The target is a STAS/SEC14 domain-containing protein from Zooshikella.

Target sequence: MKNDPVLKRIKATFDPQLQYIQVEAVEIDSHLLRHARKKVLKACQQNNNYRLLVFLKEMGESVHQNAMDYYSFATSFFSEGFPQNTQIAIITTPTNYGAESVTRIAKDRRVNIKLFYEEQEAKKWLLGKT

Starting nanobody, numbered sequentially along the chain: QVQLQESGGGLVQAGGSLRLSCAASGYTSSINIMGWYRQAPGKEREFVAAIARDGFPYYADSVKGRFTISRDNAKNTVYLQMNSLKPEDTAVYYCAALVLGEYDRTYWGQGTQVTVSS

The predicted pose of the binder on its target:
Amino acid sequence: MKNDPVLKRIKATFDPQLQYIQVEAVEIDSHLLRHARKKVLKACQQNNNYRLLVFLKEMGESVHQNAMDYYSFATSFFSEGFPQNTQIAIITTPTNYGAESVTRIAKDRRVNIKLFYEEQEAKKWLLGKT
Amino acid sequence: QVQLQESGGGLVQAGGSLRLSCAASGYTSSINIMGWYRQAPGKEREFVAAIARDGFPYYADSVKGRFTISRDNAKNTVYLQMNSLKPEDTAVYYCAALVLGEYDRTYWGQGTQVTVSS
């Protein structure tokens, strides 16, 4: 196992009862976002499941300084291997402006993605209960 | 390696226009996104505009409606048309190119000065 700069910063685990991939992400630099996403995609492919519950802690990066990385990330979900039926619930804080920016741009590119501040509301949406 | 060369900066009166160009050389086939940042004295560098290879643009709110980014993929050149310039647009403008790989990398030009006098 080589030095993986996101090894301890992202975990993706399949929930076989509820049928989604749970992702826990901590402090991922903007230039590593696509690398981190590739690890999530592998977990989706291994389990043939593209419903994502993402717990995301923000680490203070300025949207103004990292906009091209966020733009690149947000516009490349489908071109980098996610199918059109992918559904992504992002659980974060109201001050995570990077997550807000990525979500808005990805929605413009027709990704089924939504931002939440409470786990229960994210699960209701992801599982179709509401 | 990617090298970026900006041109088109200068001195202009408020309300005027300038057109910046940035030509890329080197391993240009690996460039996905090109764009512009700017930095005024005593301030942090800030995003201005970017454009993907497919021509889809993205703008900072402060320049939306006044600036237009465009790209000539055959020439590996990005342009920034700046209209209705204001003194607060005064800054060094940096061309940036995002190269995608296992780890994404941004290359920067040397910068070109834009000064908007009142």
């Amino acid at each position: 196992m080589k030095n993986d700069p996101v090894l301890k910063r992202i975990k993706a685990t399949f929930d076989p009862q509820l049928q989604y991939i749970q992702v826990e992400a901590v402090e991922i630099d903007s230039h590593l976002l696509r690398h981190a996403r590739k690890k999530v995609l592998k977990a989706c492919q291994q389990n043939n499941n593209y419903r994502l519950l993402v717990f995301l802690k923000e680490m203070g990066e300025s949207v103004h300084q990292n906009a091209m990385d966020y733009y690149s990330f947000a516009t490349s979900f489908f071109s980098e291997g996610f199918p059109q039926n992918t559904q992504i619930a992002i659980i974060t804080t109201p001050t995570n402006y990077g997550a807000e920016s990525v979500t808005r741009i990805a929605k413009d590119r027709r990704v089924n993605i939504k931002l939440f501040y409470e786990e229960q509301e994210a699960k209701k949406w992801l599982l179709g209960k509401t | 390696q990617v090298q970026l060369q900006e041109s088109g900066g200068g001195l202009v009166q408020a309300g005027g226009s300038l057109r910046l160009s940035c030509a890329a050389s080197g391993y240009t086939s690996s460039i996905n996104i090109m764009g512009w940042y700017r930095q005024a004295p005593g301030k942090e560098r800030e995003f201005v505009a970017a454009i993907a290879r497919d021509g889809f643009p993205y703008y900072a709110d402060s320049v939306k409606g006044r600036f237009t980014i465009s790209r000539d993929n055959a020439k590996n050149t990005v342009y920034l048309q700046m209209n209705s310039l204001k003194p607060e647009d005064t800054a060094v403008y940096y061309c940036a190119a995002l190269v995608l790989g296992e780890y994404d990398r941004t290359y920067w030009g040397q910068g070109t000065q834009v000064t908007v006098s009142s």

Every structure and binding outcome here comes from prediction, with nothing measured in the laboratory.

The first mutant, p.Ala96Gly, is predicted to be deleterious. In the starting design, which serves as the template, the methyl group of Ala96 in CDR3 rests against target Met68, whereas glycine hardly reaches it. Binder Ala50 and Thr106 pick up contacts with target Tyr71 and Met68, respectively, but these apparently do not make up for the lost methyl.

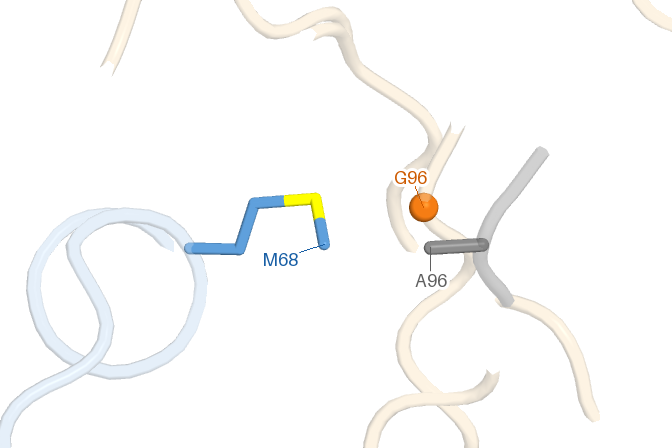
The p.Ala96Gly edit beside target Met68, with the old side chain in gray, the new one in orange and the target in blue. Throughout, dashed lines are the polar contacts of just the one model drawn; the text counts only contacts that most of the models share.

Also in CDR3, p.Leu100Arg is predicted to be beneficial. Leucine simply lies against target Arg34. Arginine keeps that contact and adds hydrogen bonds to the backbone and side chain of target Ser72, which seem to outweigh bringing two positive charges together. Binder Leu98 now also touches Ser72, and binder Asp104 forms a backbone hydrogen bond with target His31. This mutant becomes the template.

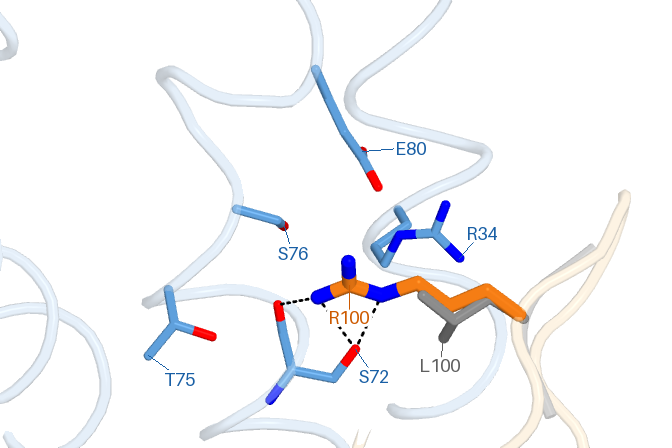
The p.Leu100Arg edit among target Arg34, Ser72 and Glu80.

In CDR2, p.Phe56Ile is predicted to be neutral. Both residues contact target Arg109 and hydrogen-bond to target Tyr71 through their own backbone. A main-chain bond can survive a change of side chain, and the aromatic ring appears dispensable. The template keeps Phe56.

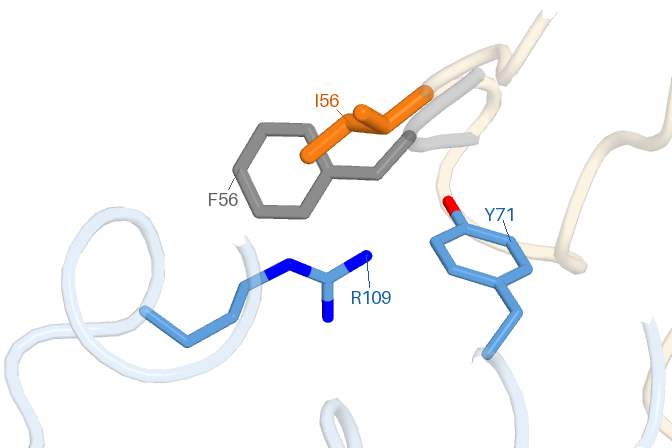
The p.Phe56Ile edit with target Tyr71 and Arg109.

The prediction for p.Arg100Met is deleterious. Methionine is long and flexible enough to stay against target Arg34, and it removes the charge repulsion, but it cannot donate arginine's hydrogen bonds to target Ser72. Like the earlier leucine, it suggests that nonpolar contact alone is less useful here. Arg100 stays.

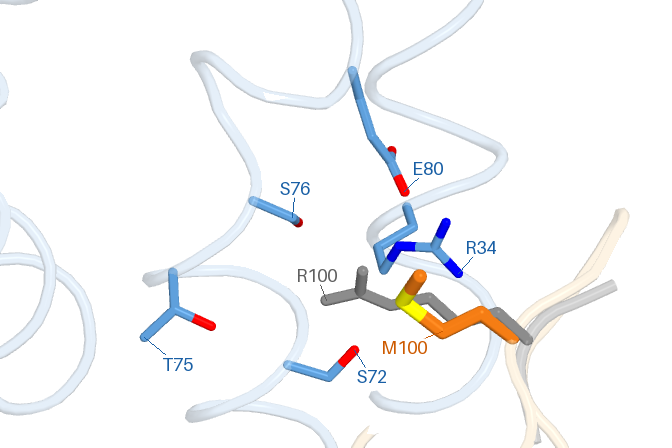
The p.Arg100Met edit near target Arg34 and Ser72.

A neutral result is predicted for p.Ala52Ser. This CDR2 residue touches target Tyr71 as either alanine or serine, and the added hydroxyl finds no hydrogen-bond partner on the target. The edit is not carried forward.

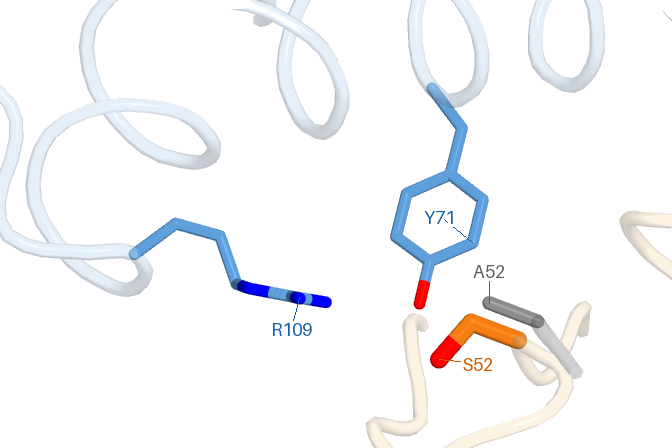
The p.Ala52Ser edit alongside target Tyr71 and Arg109.

The mutant p.Ser29Phe + p.Phe56Asp + p.Tyr58Leu is predicted to be beneficial. Position 29 in CDR1 has no persistent contact with the target before or after. In CDR2, Asp56 keeps the backbone bond to target Tyr71, adds a further hydrogen bond to it, and replaces phenylalanine's contact with target Arg109 by a salt bridge. Leu58 still lies against target Tyr71 and Ile105, giving up tyrosine's hydrogen bond to target Ser101.

Binder Asp54 loses its own salt bridge to Arg109, while the backbone of binder Pro57 bonds to that arginine and binder Glu102 meets target His35. This comparison cannot divide the credit among the edits, and all three enter the template.

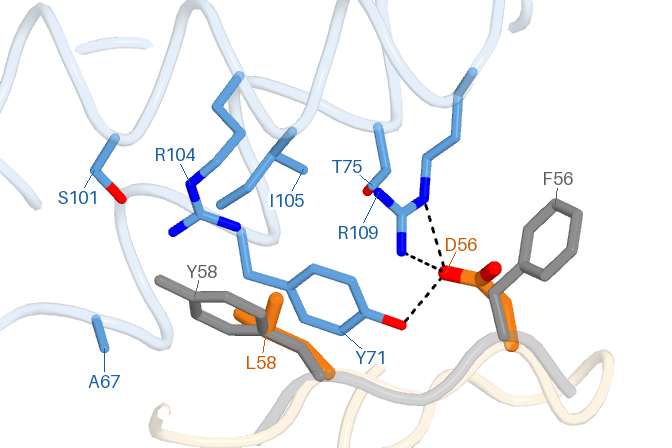
The p.Phe56Asp and p.Tyr58Leu edits with target Tyr71, Ser101, Ile105 and Arg109.

For p.Ala50Arg, the predicted effect is strongly deleterious. Ala50 in CDR2 sits against the ring of target Tyr71, and with arginine there the nanobody can no longer be placed reliably. A long, charged side chain probably does not fit this close contact, so alanine remains.

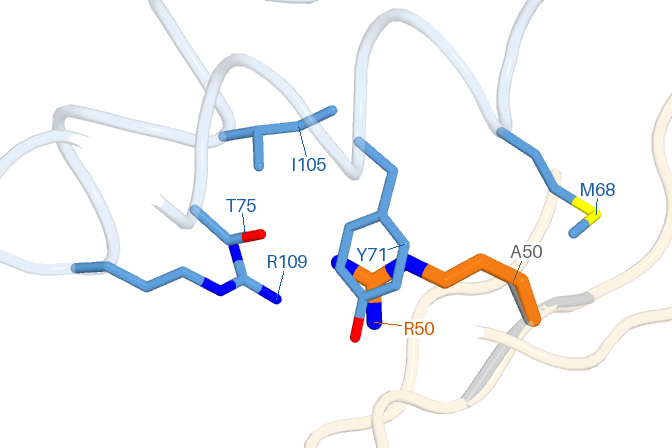
The p.Ala50Arg edit overlaid on the template's pose, near target Met68 and Tyr71.

The reversion p.Leu58Tyr is predicted to be deleterious. Tyrosine retains the contacts with target Tyr71 and Ile105 and even hydrogen-bonds to target Arg104. However, although binder Asp56 gains contact with target Arg109, it loses a hydrogen bond to Tyr71, and the Pro57 bond to Arg109 and the Glu102 contact with target His35 disappear. The smaller leucine, which is kept, may let its neighbors settle better.

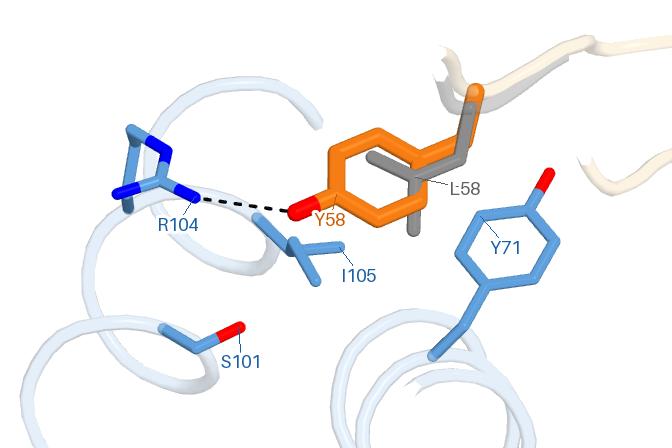
The p.Leu58Tyr edit amid target Tyr71, Arg104 and Ile105.

Within CDR2, p.Ala50Glu + p.Ala52Ser + p.Pro57Thr is predicted to be severely deleterious. In the template, both alanines touch target Tyr71, and the backbones of Ala52 and Pro57 bond to Tyr71 and target Arg109, respectively. The mutant yields no dependable complex and is dropped. Since Ser52 was tolerated earlier and arginine at 50 was not, Glu50 is a plausible culprit, though it is not isolated.

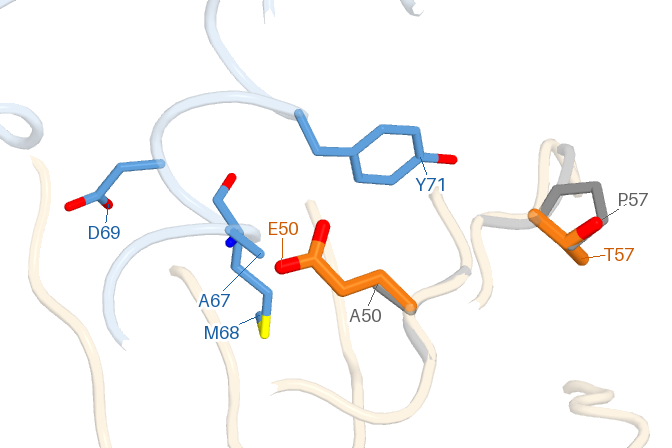
The p.Ala50Glu and p.Pro57Thr edits superimposed on the template's pose, by target Met68 and Tyr71.

A large deleterious effect is predicted for p.Asp56Gly + p.Ala97Pro + p.Tyr103Asn, and the template stands. Glycine removes the carboxylate that pairs with target Arg109. Proline constrains the start of CDR3, where Ala97 only grazes target Met68, and asparagine replaces a ring lying against target Pro5, His31 and Leu32. With no trustworthy binding mode to inspect, any of these could be responsible.

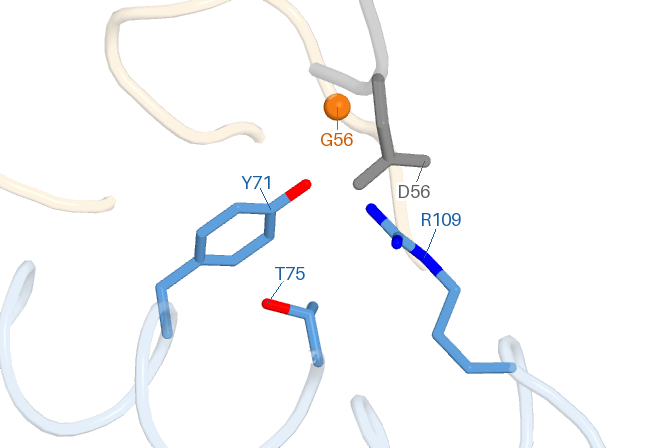
The p.Asp56Gly edit with target Tyr71 and Arg109.

The combination p.Leu58Ile + p.Arg100Ser + p.Asp104Val is predicted to be strongly deleterious. Isoleucine alters the shape presented to target Tyr71 and Ile105, and serine lacks the reach of Arg100 toward target Ser72. Valine can reproduce neither the salt bridge from Asp104 to target Arg34 nor its hydrogen bond to Ser72. Stripping these polar groups from CDR3 may explain the uncertain placement, but the edits cannot be separated. None is kept.

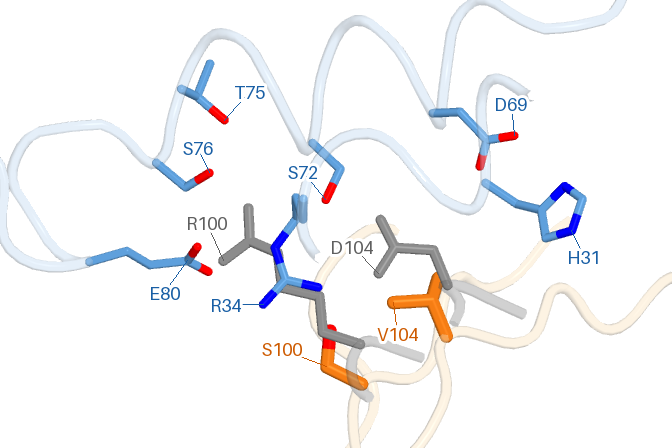
The p.Arg100Ser and p.Asp104Val edits laid over the template's pose, with target His31, Arg34 and Ser72.

Back in CDR2, p.Pro57Tyr is predicted to be beneficial. The backbone at 57 keeps its hydrogen bond to target Arg109 and gains one to target Tyr71, although binder Ala52 and Glu102 draw away from Tyr71 and target His35, respectively. The new ring makes no evident contact, so the gain may come from replacing proline, which restricts the main chain and lacks an amide hydrogen. Tyr57 joins the template.

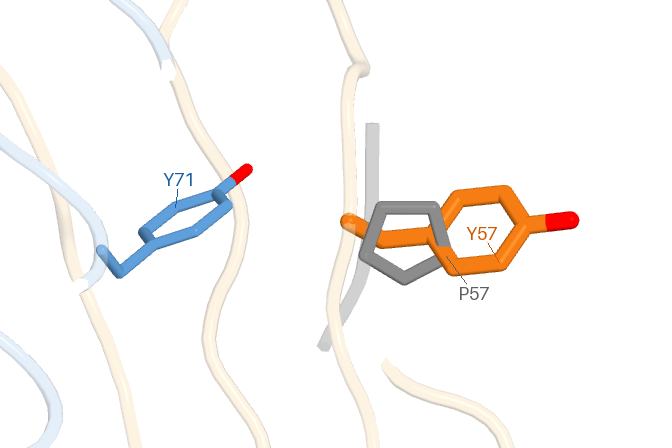
The p.Pro57Tyr edit next to target Tyr71.

The CDR3 edit p.Thr106Arg is predicted to be neutral. Threonine just brushes target Asp69, whereas arginine forms a salt bridge with it and hydrogen-bonds to target Asn66 and the backbone of target Gln65. These contacts do not explain the lack of improvement, though the cost of ordering and desolvating arginine might offset them. Thr106 is retained.

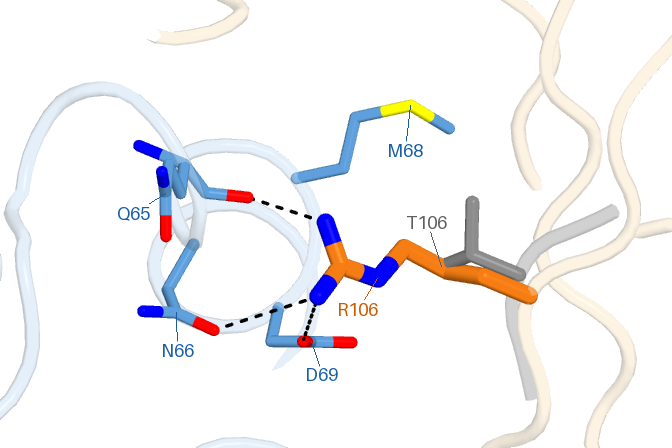
The p.Thr106Arg edit facing target Gln65, Asn66 and Asp69.

The mutant p.Ala97Pro + p.Leu98Trp + p.Arg100Thr is predicted to be highly deleterious. Proline stiffens CDR3 near target Met68, tryptophan adds bulk where Leu98 fits against Met68 and target Ser72, and threonine is probably too short to replace the bonds from Arg100 to Ser72. No convincing complex emerges to show which matters most, and the template is unchanged.

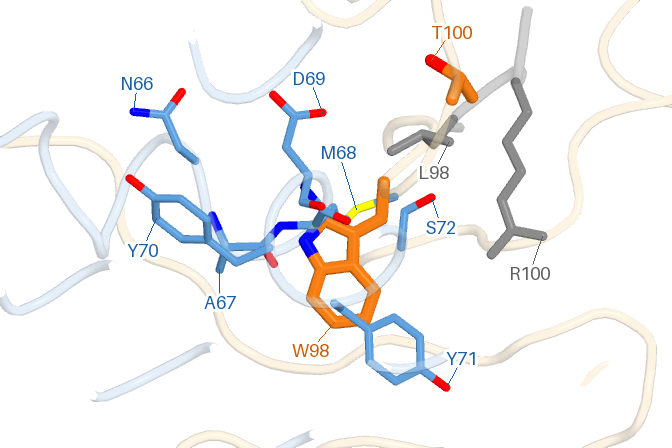
The p.Leu98Trp and p.Arg100Thr edits placed on the template's pose, near target Met68, Tyr71 and Ser72.

On its own, p.Leu98Thr is predicted to be deleterious. The shorter, more polar threonine still touches target Met68 but no longer reaches target Ser72. Binder Asp104 also loses its bond to Ser72, and binder Tyr103 shifts from target His31 toward Pro5 and His35. Leu98 seems to help seat the loop, and it stays.

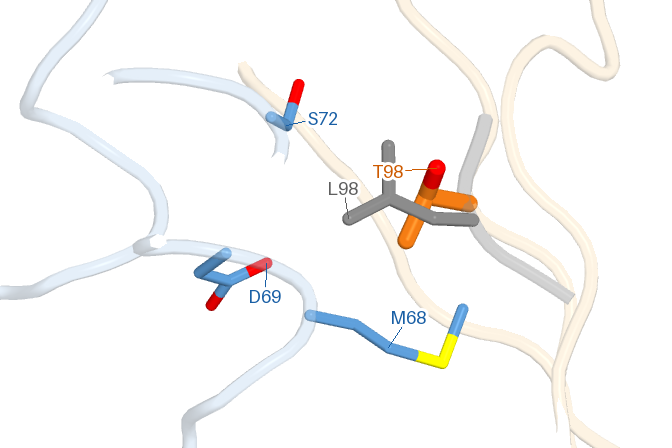
The p.Leu98Thr edit with target Met68, Asp69 and Ser72.

In CDR1, p.Gly35His is predicted to be severely deleterious. Gly35 makes only glancing contact with target Met68, yet histidine leaves the binding mode unresolved. The absence of a side chain may be what makes room for that methionine, so sparse contact need not mean spare space. Glycine is kept.

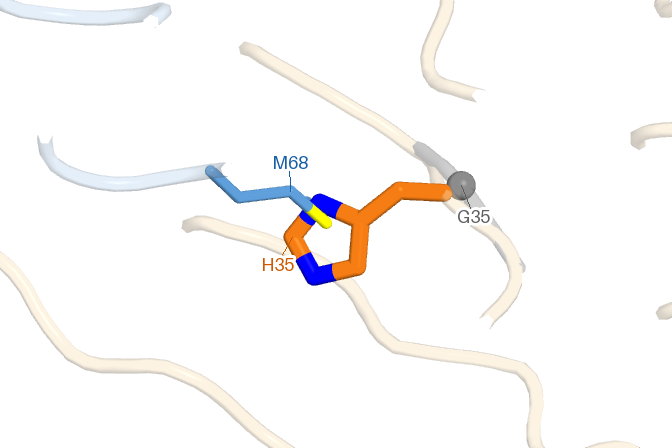
The p.Gly35His edit overlaid on the template's pose beside target Met68.

The prediction for p.Ala52Arg is neutral. Alanine now scarcely meets target Tyr71, while arginine lies against it and target Thr75, hydrogen-bonding to the threonine's backbone and side chain. Binder Arg100 gains a salt bridge to target Glu80, and binder Tyr103 trades target His31 for Pro5. Why the additions bring no benefit is unclear, but position 52 appears permissive, as it did with serine. The template keeps alanine.

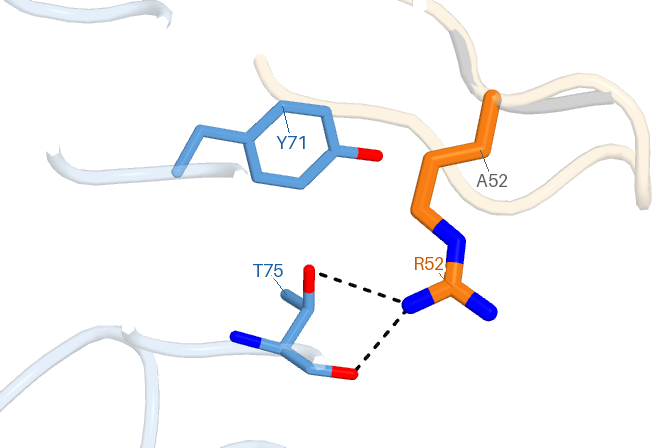
The p.Ala52Arg edit with target Tyr71 and Thr75.

For p.Ile33Trp + p.Ala96Tyr + p.Arg100Gln, a strongly deleterious effect is predicted. Ile33 in CDR1 nestles against target Met68, Tyr71 and Ser72, and Ala96 also touches Met68, so two large rings could crowd this helix. Glutamine also shortens the side chain that bonds to Ser72. The complex cannot be modelled with confidence, no single edit can be blamed, and none is adopted.

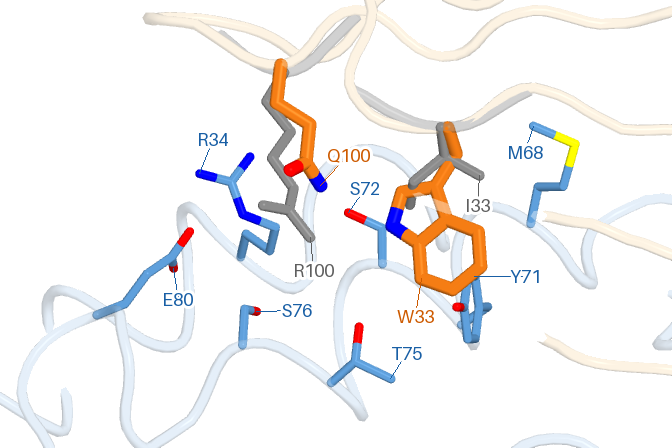
The p.Ile33Trp and p.Arg100Gln edits superimposed on the template's pose, with target Arg34, Met68, Tyr71 and Ser72.

The best design overall is p.Ser29Phe + p.Phe56Asp + p.Pro57Tyr + p.Tyr58Leu + p.Leu100Arg. It is predicted to be far better than the starting nanobody, with a confidently modelled interface.

Final sequence: QVQLQESGGGLVQAGGSLRLSCAASGYTFSINIMGWYRQAPGKEREFVAAIARDGDYLYADSVKGRFTISRDNAKNTVYLQMNSLKPEDTAVYYCAALVRGEYDRTYWGQGTQVTVSS

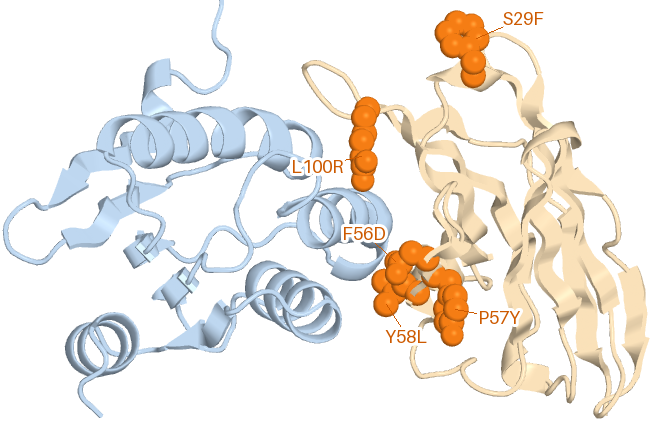
The whole final complex, with the target in pale blue, the binder in pale orange and side chains that differ from the start as orange spheres.

The predictions favor a binder that fits closely around the target helix carrying Met68, Tyr71 and Ser72. Binder Ile33, Ala50, Ala96 and Leu98 supply small or medium nonpolar side chains, with Gly35 apparently leaving room. Framework Tyr37 and Phe47, never varied here, also contact Met68 and hydrogen-bond to the nearby target backbone.

In CDR2, the favored arrangement has Asp56 engaging target Tyr71 and Arg109, tyrosine rather than proline at 57 with its backbone bonded to both, and Leu58 against Tyr71 and target Ile105. In CDR3, it has a long hydrogen-bond donor, Arg100, reaching target Ser72, with Asp104 pairing with target Arg34 and Tyr103 covering target His31 and Leu32.

Extra polar contacts from binder positions 52 and 106 bring no predicted gain. The changes to avoid, according to the predictions, are bulk at 35, large charged residues at 50, trimming Ala96 or Leu98, restoring tyrosine at 58, and a purely nonpolar side chain at 100.